A phenylalanine stood out from a strand of 7,8-dihydroneopterin aldolase, offering its ring to a 91-residue helical minibinder. The same site included an arginine on another strand, a helix bearing both acidic and nonpolar side chains, and a loop rich in proline and glycine.

The target sequence was: MIKVSLHGAEFFARHGYYPEEQILGNRFVVDIDAEFTPDDALHQDQLNNTINYEHLYLIAQQEMQVARQLLETVAQSIMDQLLAQFVYLEKLSVRVKKLNPPLGGVVAASSVTIIYQKPV

The starting binder was: MSRHHNYTPAQRRQLNRRIREIQRMLPFLVENYLYPYRQDPENIFRIIDDAQRLTLELLDDDSDLARRVRRQVRRAFRRVRRAVRRARRAQ

Predicted starting complex, target first:
């Protein structure tokens, strides 16, 4: 079992419940952990048929362009795309962090993490 | 939405909360807008102009608070435009 990860991918996006968030936007940070059992391609130093961090970034980038009210919806959309494209994934964690969230006080970030684990 | 005198107390509180939250977001705009410049450089000034216009529409209120924050919004977006222009010239 190996884990391929994307850490600290930053995006500007307009996710949010409030109109000012939807207009002004915010910075977001995406972290993804993808776990799977490799085939012989890794022992042969080949990248074919193996998810890598570039795949994680491209899907995060695509889904972060579609504004959503809830961070859970954003995280789920990233999850759904990864699972649709990489059916061999055994475990997948997607965290979406909103920087400087509008909570009435000084808060560095708020986040949602969703986790998929392949049924036995 | 520019009616001086027809807000209920609850509506006034909600509007004031929104005005203050917009004010709180302004210091982060320059840093935040450098990311969409990298993502979509061809449309960045249209994106900035639309955001300023829509933000000012949310602040269409005759209170002293709203007038002050509208001025702050205009200044913040001038800083955003300058930062984006500087970044573009450095390419």
């Amino acid at each position: 079992m190996i884990k391929v990860s994307l850490h600290g991918a930053e995006f500007f996006a307009r996710h949010g419940y409030y109109p000012e968030e939807q207009i002004l936007g915010n910075r977001f940070v995406v972290d993804i952990d993808a776990e799977f059992t490799p085939d012989d391609a890794l022992h042969q130093d080949q990248l074919n048929n193996t998810i890598n961090y570039e795949h994680l970034y491209l899907i995060a980038q695509q889904e972060m362009q579609v504004a959503r009210q809830l961070l859970e919806t954003v995280a789920q959309s990233i999850m759904d795309q990864l699972l649709a494209q990489f059916v061999y994934l055994e475990k997948l964690s997607v965290r979406v962090k909103k920087l400087n969230p509008p909570l009435g006080g000084v808060v560095a970030a708020s986040s949602v993490t969703i986790i998929y684990q392949k049924p036995v | 939405m520019s009616r001086h005198h027809n807000y209920t107390p609850a509506q006034r509180r909600q509007l004031n909360r929104r005005i203050r939250e917009i004010q709180r977001m302004l210091p982060f705009l320059v840093e935040n807008y450098l990311y969409p410049y990298r993502q979509d450089p061809e449309n960045i000034f249209r994106i900035i102009d639309d955001a300023q216009r829509l933000t000012l529409e949310l602040l269409d209120d005759d209170s002293d608070l709203a007038r002050r924050v509208r001025r702050q919004v205009r200044r913040a977006f001038r800083r955003v435009r300058r930062a984006v222009r500087r970044a573009r010239r450095a390419q």

Each variant carried one swap and was compared with the reference, the best design up to that point. All structures and effects on binding were estimated by computation, and only experiments could confirm them.

The swap Y33L, in the binder's first helix, removed a tyrosine that lay against target F12 and hydrogen-bonded to the backbone of target L24. It was predicted to weaken binding greatly, and the variant could not be placed reliably on the target. Leucine has neither a flat ring nor a polar group, and either lack may have mattered.

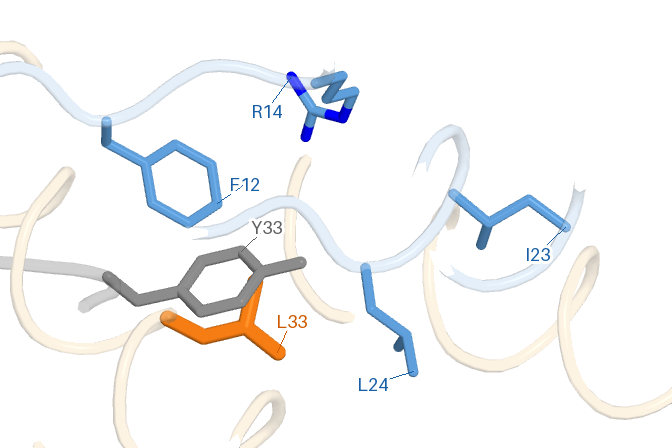
The Y33L swap is shown with the old side chain in gray, the new one in orange, and target F12, R14, I23 and L24 in blue. These views use one predicted model apiece and draw its polar contacts as dashes; the text counts only contacts that most of the models share.

Binder R18 touched target P19 and formed a salt bridge with target E20. Swapping it for histidine, R18H, weakened predicted binding severely and left no dependable model of the complex. Histidine is shorter and usually neutral, so losing the charge pair was a possible cause, at least in a binder with no other salt bridge to that glutamate.

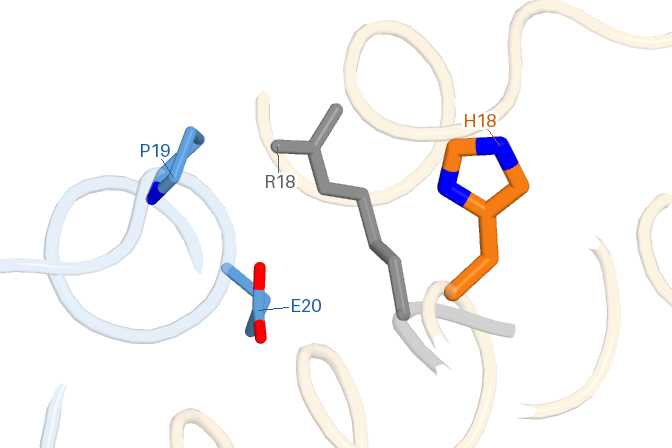
The R18H variant is laid onto the reference pose beside target P19 and E20.

In the binder's second helix, A51I enlarged an alanine that only grazed target I23. A large loss of binding was predicted, with no convincing bound arrangement. The branched isoleucine may have needed more room than the target helix allowed.

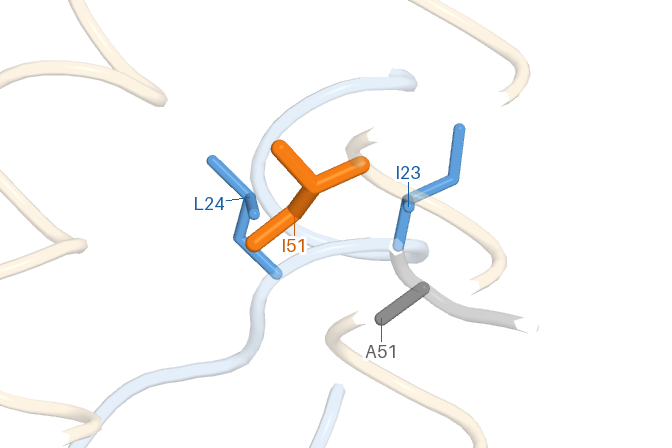
The A51I variant is overlaid on the reference pose near target I23 and L24.

One turn along, L54F replaced a binder leucine that rested on target I23. Predicted binding was essentially unchanged, and the starting design remained the reference. Phenylalanine met the same isoleucine, apparently finding no further use for its larger surface.

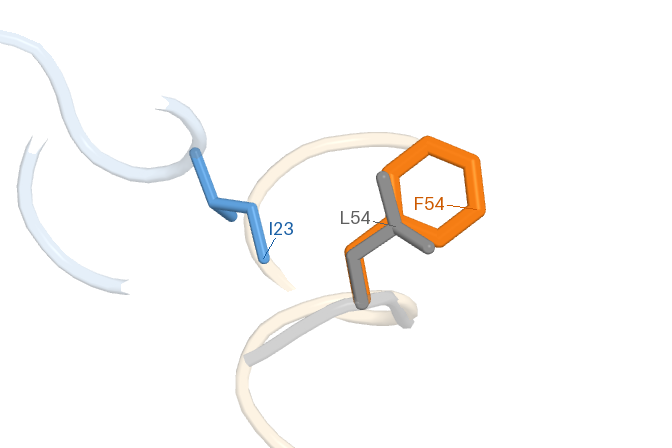
The L54F swap is shown beside target I23.

Binder Y35 hydrogen-bonded to target E10 and lay against the strand residues E10, F12 and R27. The swap Y35L was predicted to strengthen binding, and this variant became the reference. Leucine gave up the hydrogen bond but kept target F12 and R27 and reached F11, while binder N32 gained contact with target N26. A compact nonpolar side chain probably fitted the strand better, and a surface hydrogen bond, which competes with water, may have been worth little.

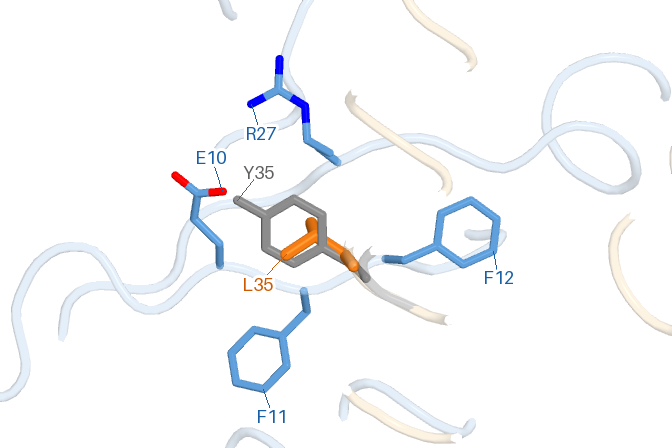
The Y35L swap appears with target E10, F11, F12 and R27.

R24W put tryptophan in place of a binder arginine that just brushed G105 in the target's loop. It was predicted to weaken binding sharply. No trustworthy complex emerged to show why, though a rigid double ring is plausibly harder to fit beside a loop than a flexible arginine.

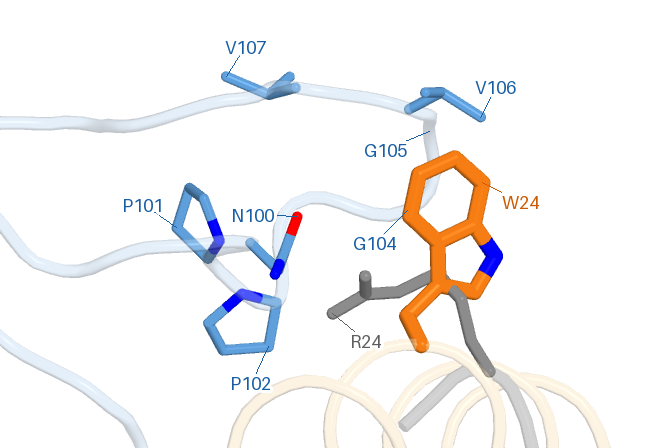
The R24W variant is laid onto the reference pose beside target residues including N100, P102, G104 and G105.

Binder T55 sat against target L24, and T55R made it long and charged. Predicted binding fell steeply, and the binder's placement became uncertain. Arginine may have crowded this nonpolar patch or brought a charge where nothing could balance it.

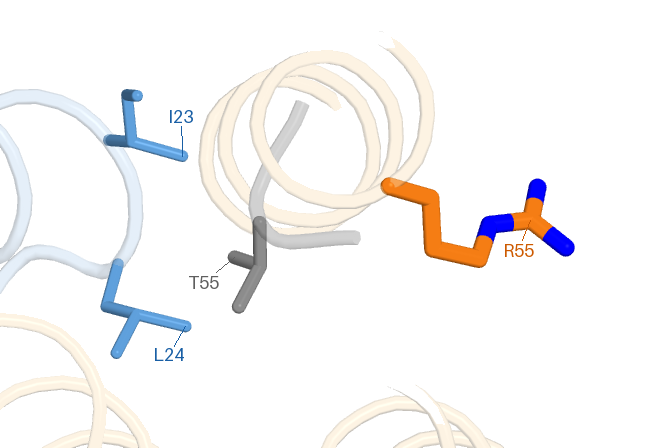
The T55R variant is superimposed on the reference pose near target I23 and L24.

The swap I22Y changed a binder isoleucine that touched target E20. It made no appreciable difference to predicted binding and was not kept. Tyrosine added target L24, but binder R18 lost its salt bridge, binder T55 left target L24, and binder L58 left target P19. The gain and the losses may have cancelled.

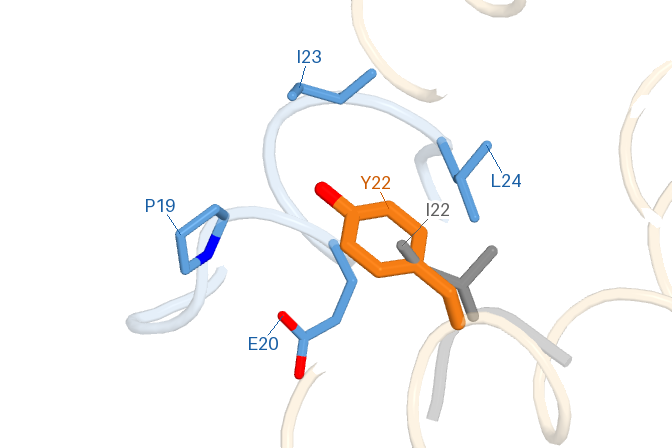
The I22Y swap is shown among target P19, E20, I23 and L24.

E21R reversed the charge of a binder glutamate that touched target P102 and hydrogen-bonded to the backbone of target G104. Binding was predicted to strengthen, and the swap joined Y35L in the reference. Arginine lost that hydrogen bond but kept P102, reached target Y18 and formed a salt bridge with target E20. Binder R24 also settled against target P102, while binder M25 lost contact with target E20. Replacing a like charge with an opposite one near the acidic helix was the likely benefit.

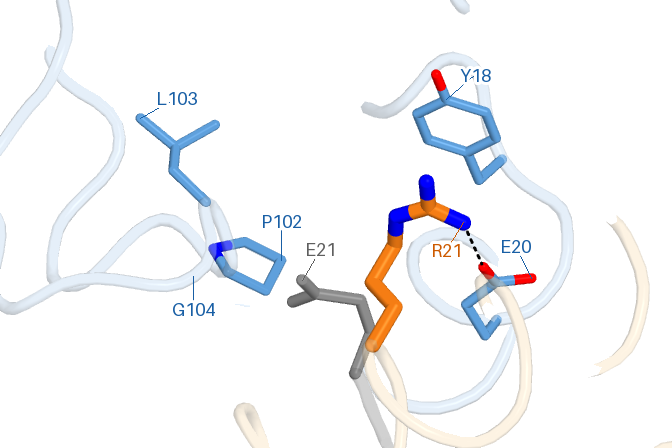
The E21R swap appears with target Y18, E20, P102, L103 and G104.

Binder M25 now lay against target E21, L24 and P102, spanning helix and loop. M25R was predicted to weaken binding and was set aside. Arginine kept the latter two contacts and hydrogen-bonded to the backbone of target G25, but binder R18, R24 and L29 lost their packing against target E20, P102 and L24, respectively. The new bond seemingly did not repay the disturbance around it.

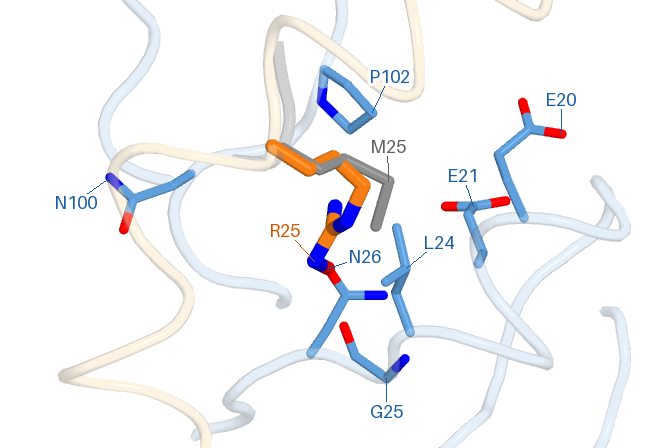
The M25R swap is shown with target residues including E21, L24, G25 and P102.

F28N exchanged a binder phenylalanine lying on target N100 for a small amide. Predicted binding held level, and the reference stayed as it was. Asparagine touched the same residue, suggesting that the ring offered little against this polar partner, although binder L29 lost contact with target L24.

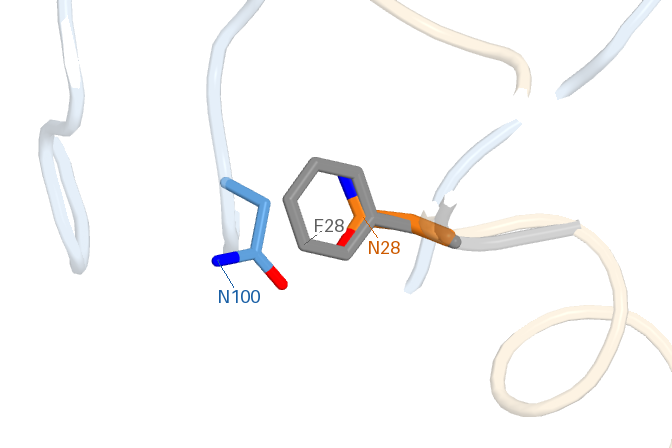
The F28N swap is shown next to target N100.

Binder P36 rested on target F12 from within the first helix. With P36A, binding was predicted to strengthen, and the swap was carried forward alongside Y35L and E21R. Alanine kept the contact, and binder Q39 came to lie against target F11 and F12, although binder L58 lost target P19. Proline cannot donate a backbone hydrogen bond, so its removal may have let the helix sit more regularly along the strand.

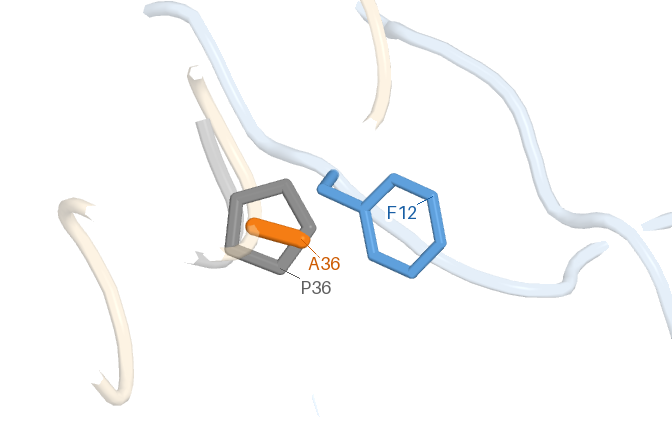
The P36A swap is shown against target F12.

E31L removed the charge from a binder glutamate that formed a salt bridge with target R27. The predicted effect on binding was negligible, and the glutamate was retained. Leucine still lay against the arginine, which suggested that the charge pair added little beyond what packing could supply.

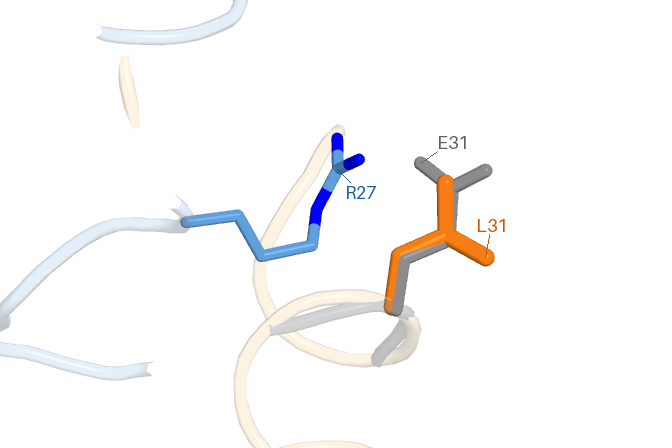
The E31L swap appears beside target R27.

M25Q placed a neutral polar side chain where the binder's methionine touched target E21, L24 and P102. Binding was predicted to stay about the same, leaving the reference unaltered. Glutamine kept the latter two contacts and binder I22 gained target L24, while binder R24 lost its hydrogen bond to target P102 and its contact with target L103. Since glutamine is close to methionine in size, arginine's trouble here was probably its length or charge rather than polarity as such.

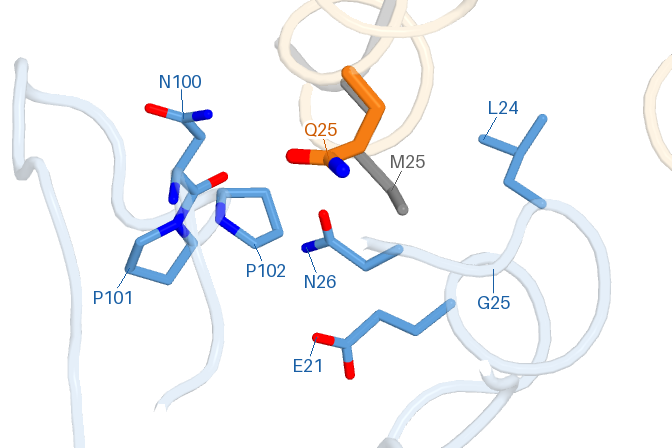
The M25Q swap is shown with target residues including E21, L24, N100 and P102.

In the binder's third helix, F77Y added a hydroxyl to a ring that met target L24. Predicted binding scarcely moved, and the swap was not adopted. Tyrosine only skimmed the leucine, implying that this contact was a minor one.

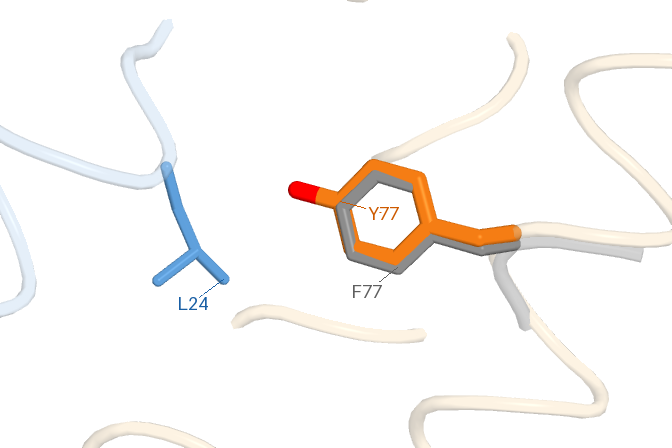
The F77Y swap is shown near target L24.

E31P put proline in place of the binder glutamate paired with target R27. This too left predicted binding, and the reference, unchanged. Proline touched the arginine without a salt bridge, as leucine had. The contacts did not explain why its usual cost to a helix failed to show.

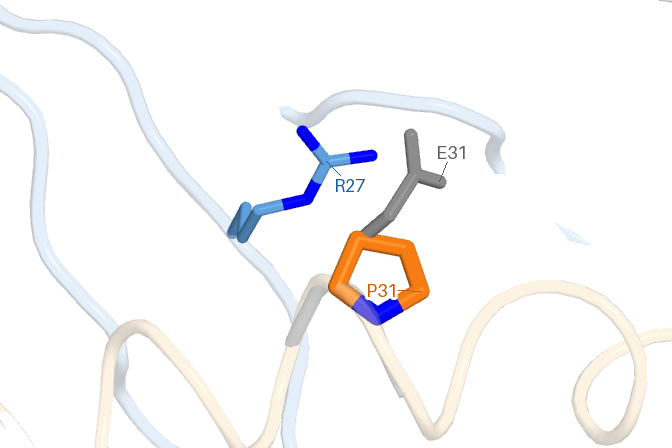
The E31P swap appears next to target R27.

Y33H gave the binder a smaller ring where tyrosine touched target F12 and bonded to the backbone of target L24. Predicted binding was comparable, and tyrosine stayed in the reference. Histidine made only glancing contact with either residue, so the tyrosine's interactions appeared dispensable here. A flat polar ring may suit the position better than leucine, but the three swaps adopted since Y33L could also have cushioned the loss.

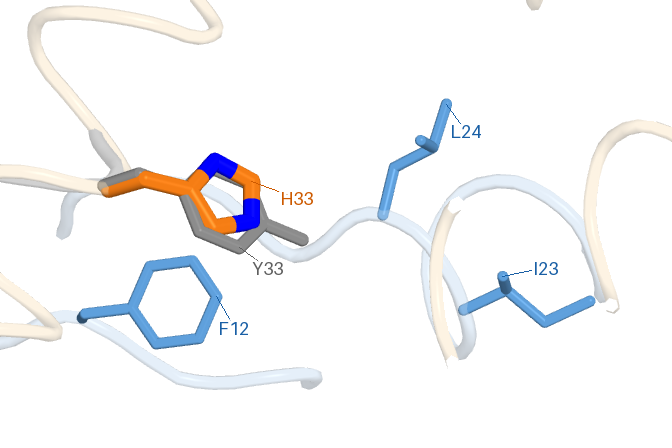
The Y33H swap is shown with target F12, I23 and L24.

Binder R18 still lay against target E20 in a salt bridge when R18P replaced it. No real change in binding was predicted, and the swap was not carried forward. Proline hardly reached the glutamate, binder I22 gained target L24, and binder R24 lost its hydrogen bond to target P102. Unlike the R18H variant, this one had binder R21 to pair with target E20, which may explain the contrast, although the two swaps were never compared in the same background.

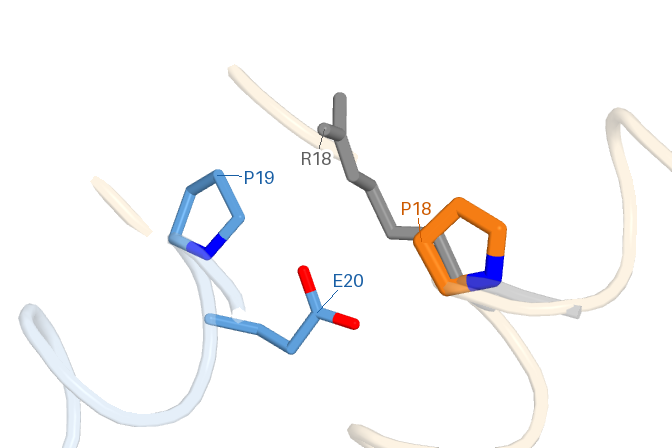
The R18P swap appears beside target P19 and E20.

L54E introduced an acid where the binder's leucine rested on target I23. It was predicted neither to strengthen nor to weaken binding appreciably, and leucine was retained. Glutamate kept the contact, perhaps through its methylene groups while its charge faced water.

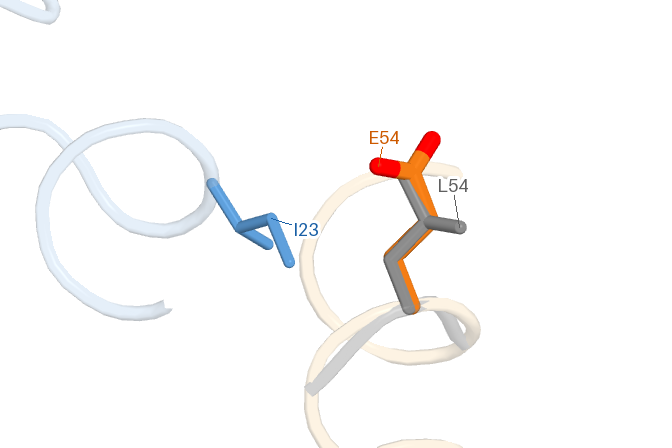
The L54E swap is shown against target I23.

The best design overall was E21R+Y35L+P36A, predicted to bind far more strongly than the start, with a confidently modelled interface. Its sequence was: MSRHHNYTPAQRRQLNRRIRRIQRMLPFLVENYLLAYRQDPENIFRIIDDAQRLTLELLDDDSDLARRVRRQVRRAFRRVRRAVRRARRAQ

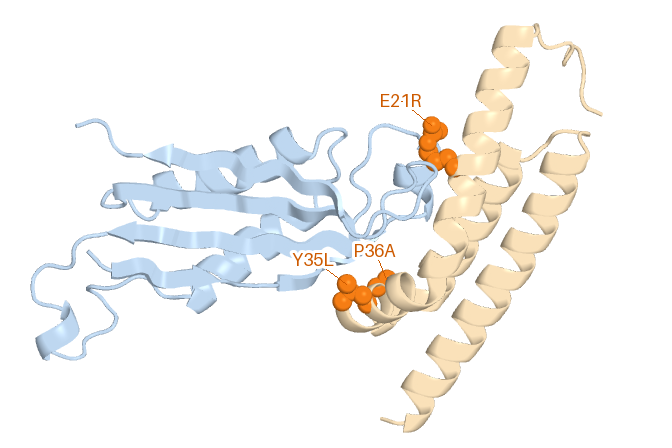
The whole final complex shows the target in pale blue and the binder in pale orange, with the side chains of E21R+Y35L+P36A as orange spheres.

The predictions favored a binder whose first helix served three parts of the target. Along the strand around target F11 and F12, they preferred compact nonpolar side chains, leucine at binder position 35 and alanine at 36, flanked by binder N32 and Q39. Opposite target E20 they favored positive charge, with arginine at binder position 21 apparently making the one at 18 dispensable. Beside the loop, binder R24 bonded to the backbone of target P102, while position 25 suited a neutral, unbranched side chain such as methionine or glutamine. At binder position 33, tyrosine was the safest choice, with histidine tolerated in the improved design.

The predictions disfavored tryptophan at binder position 24, arginine at 25, and added bulk at 51 and 55, where small residues faced target I23 and L24. Leucine at 33 and histidine at 18 were also costly, at least in the starting design. Binder positions 22, 28, 31, 54 and 77 accepted the swaps tried without predicted gain or loss, even though each touched the target.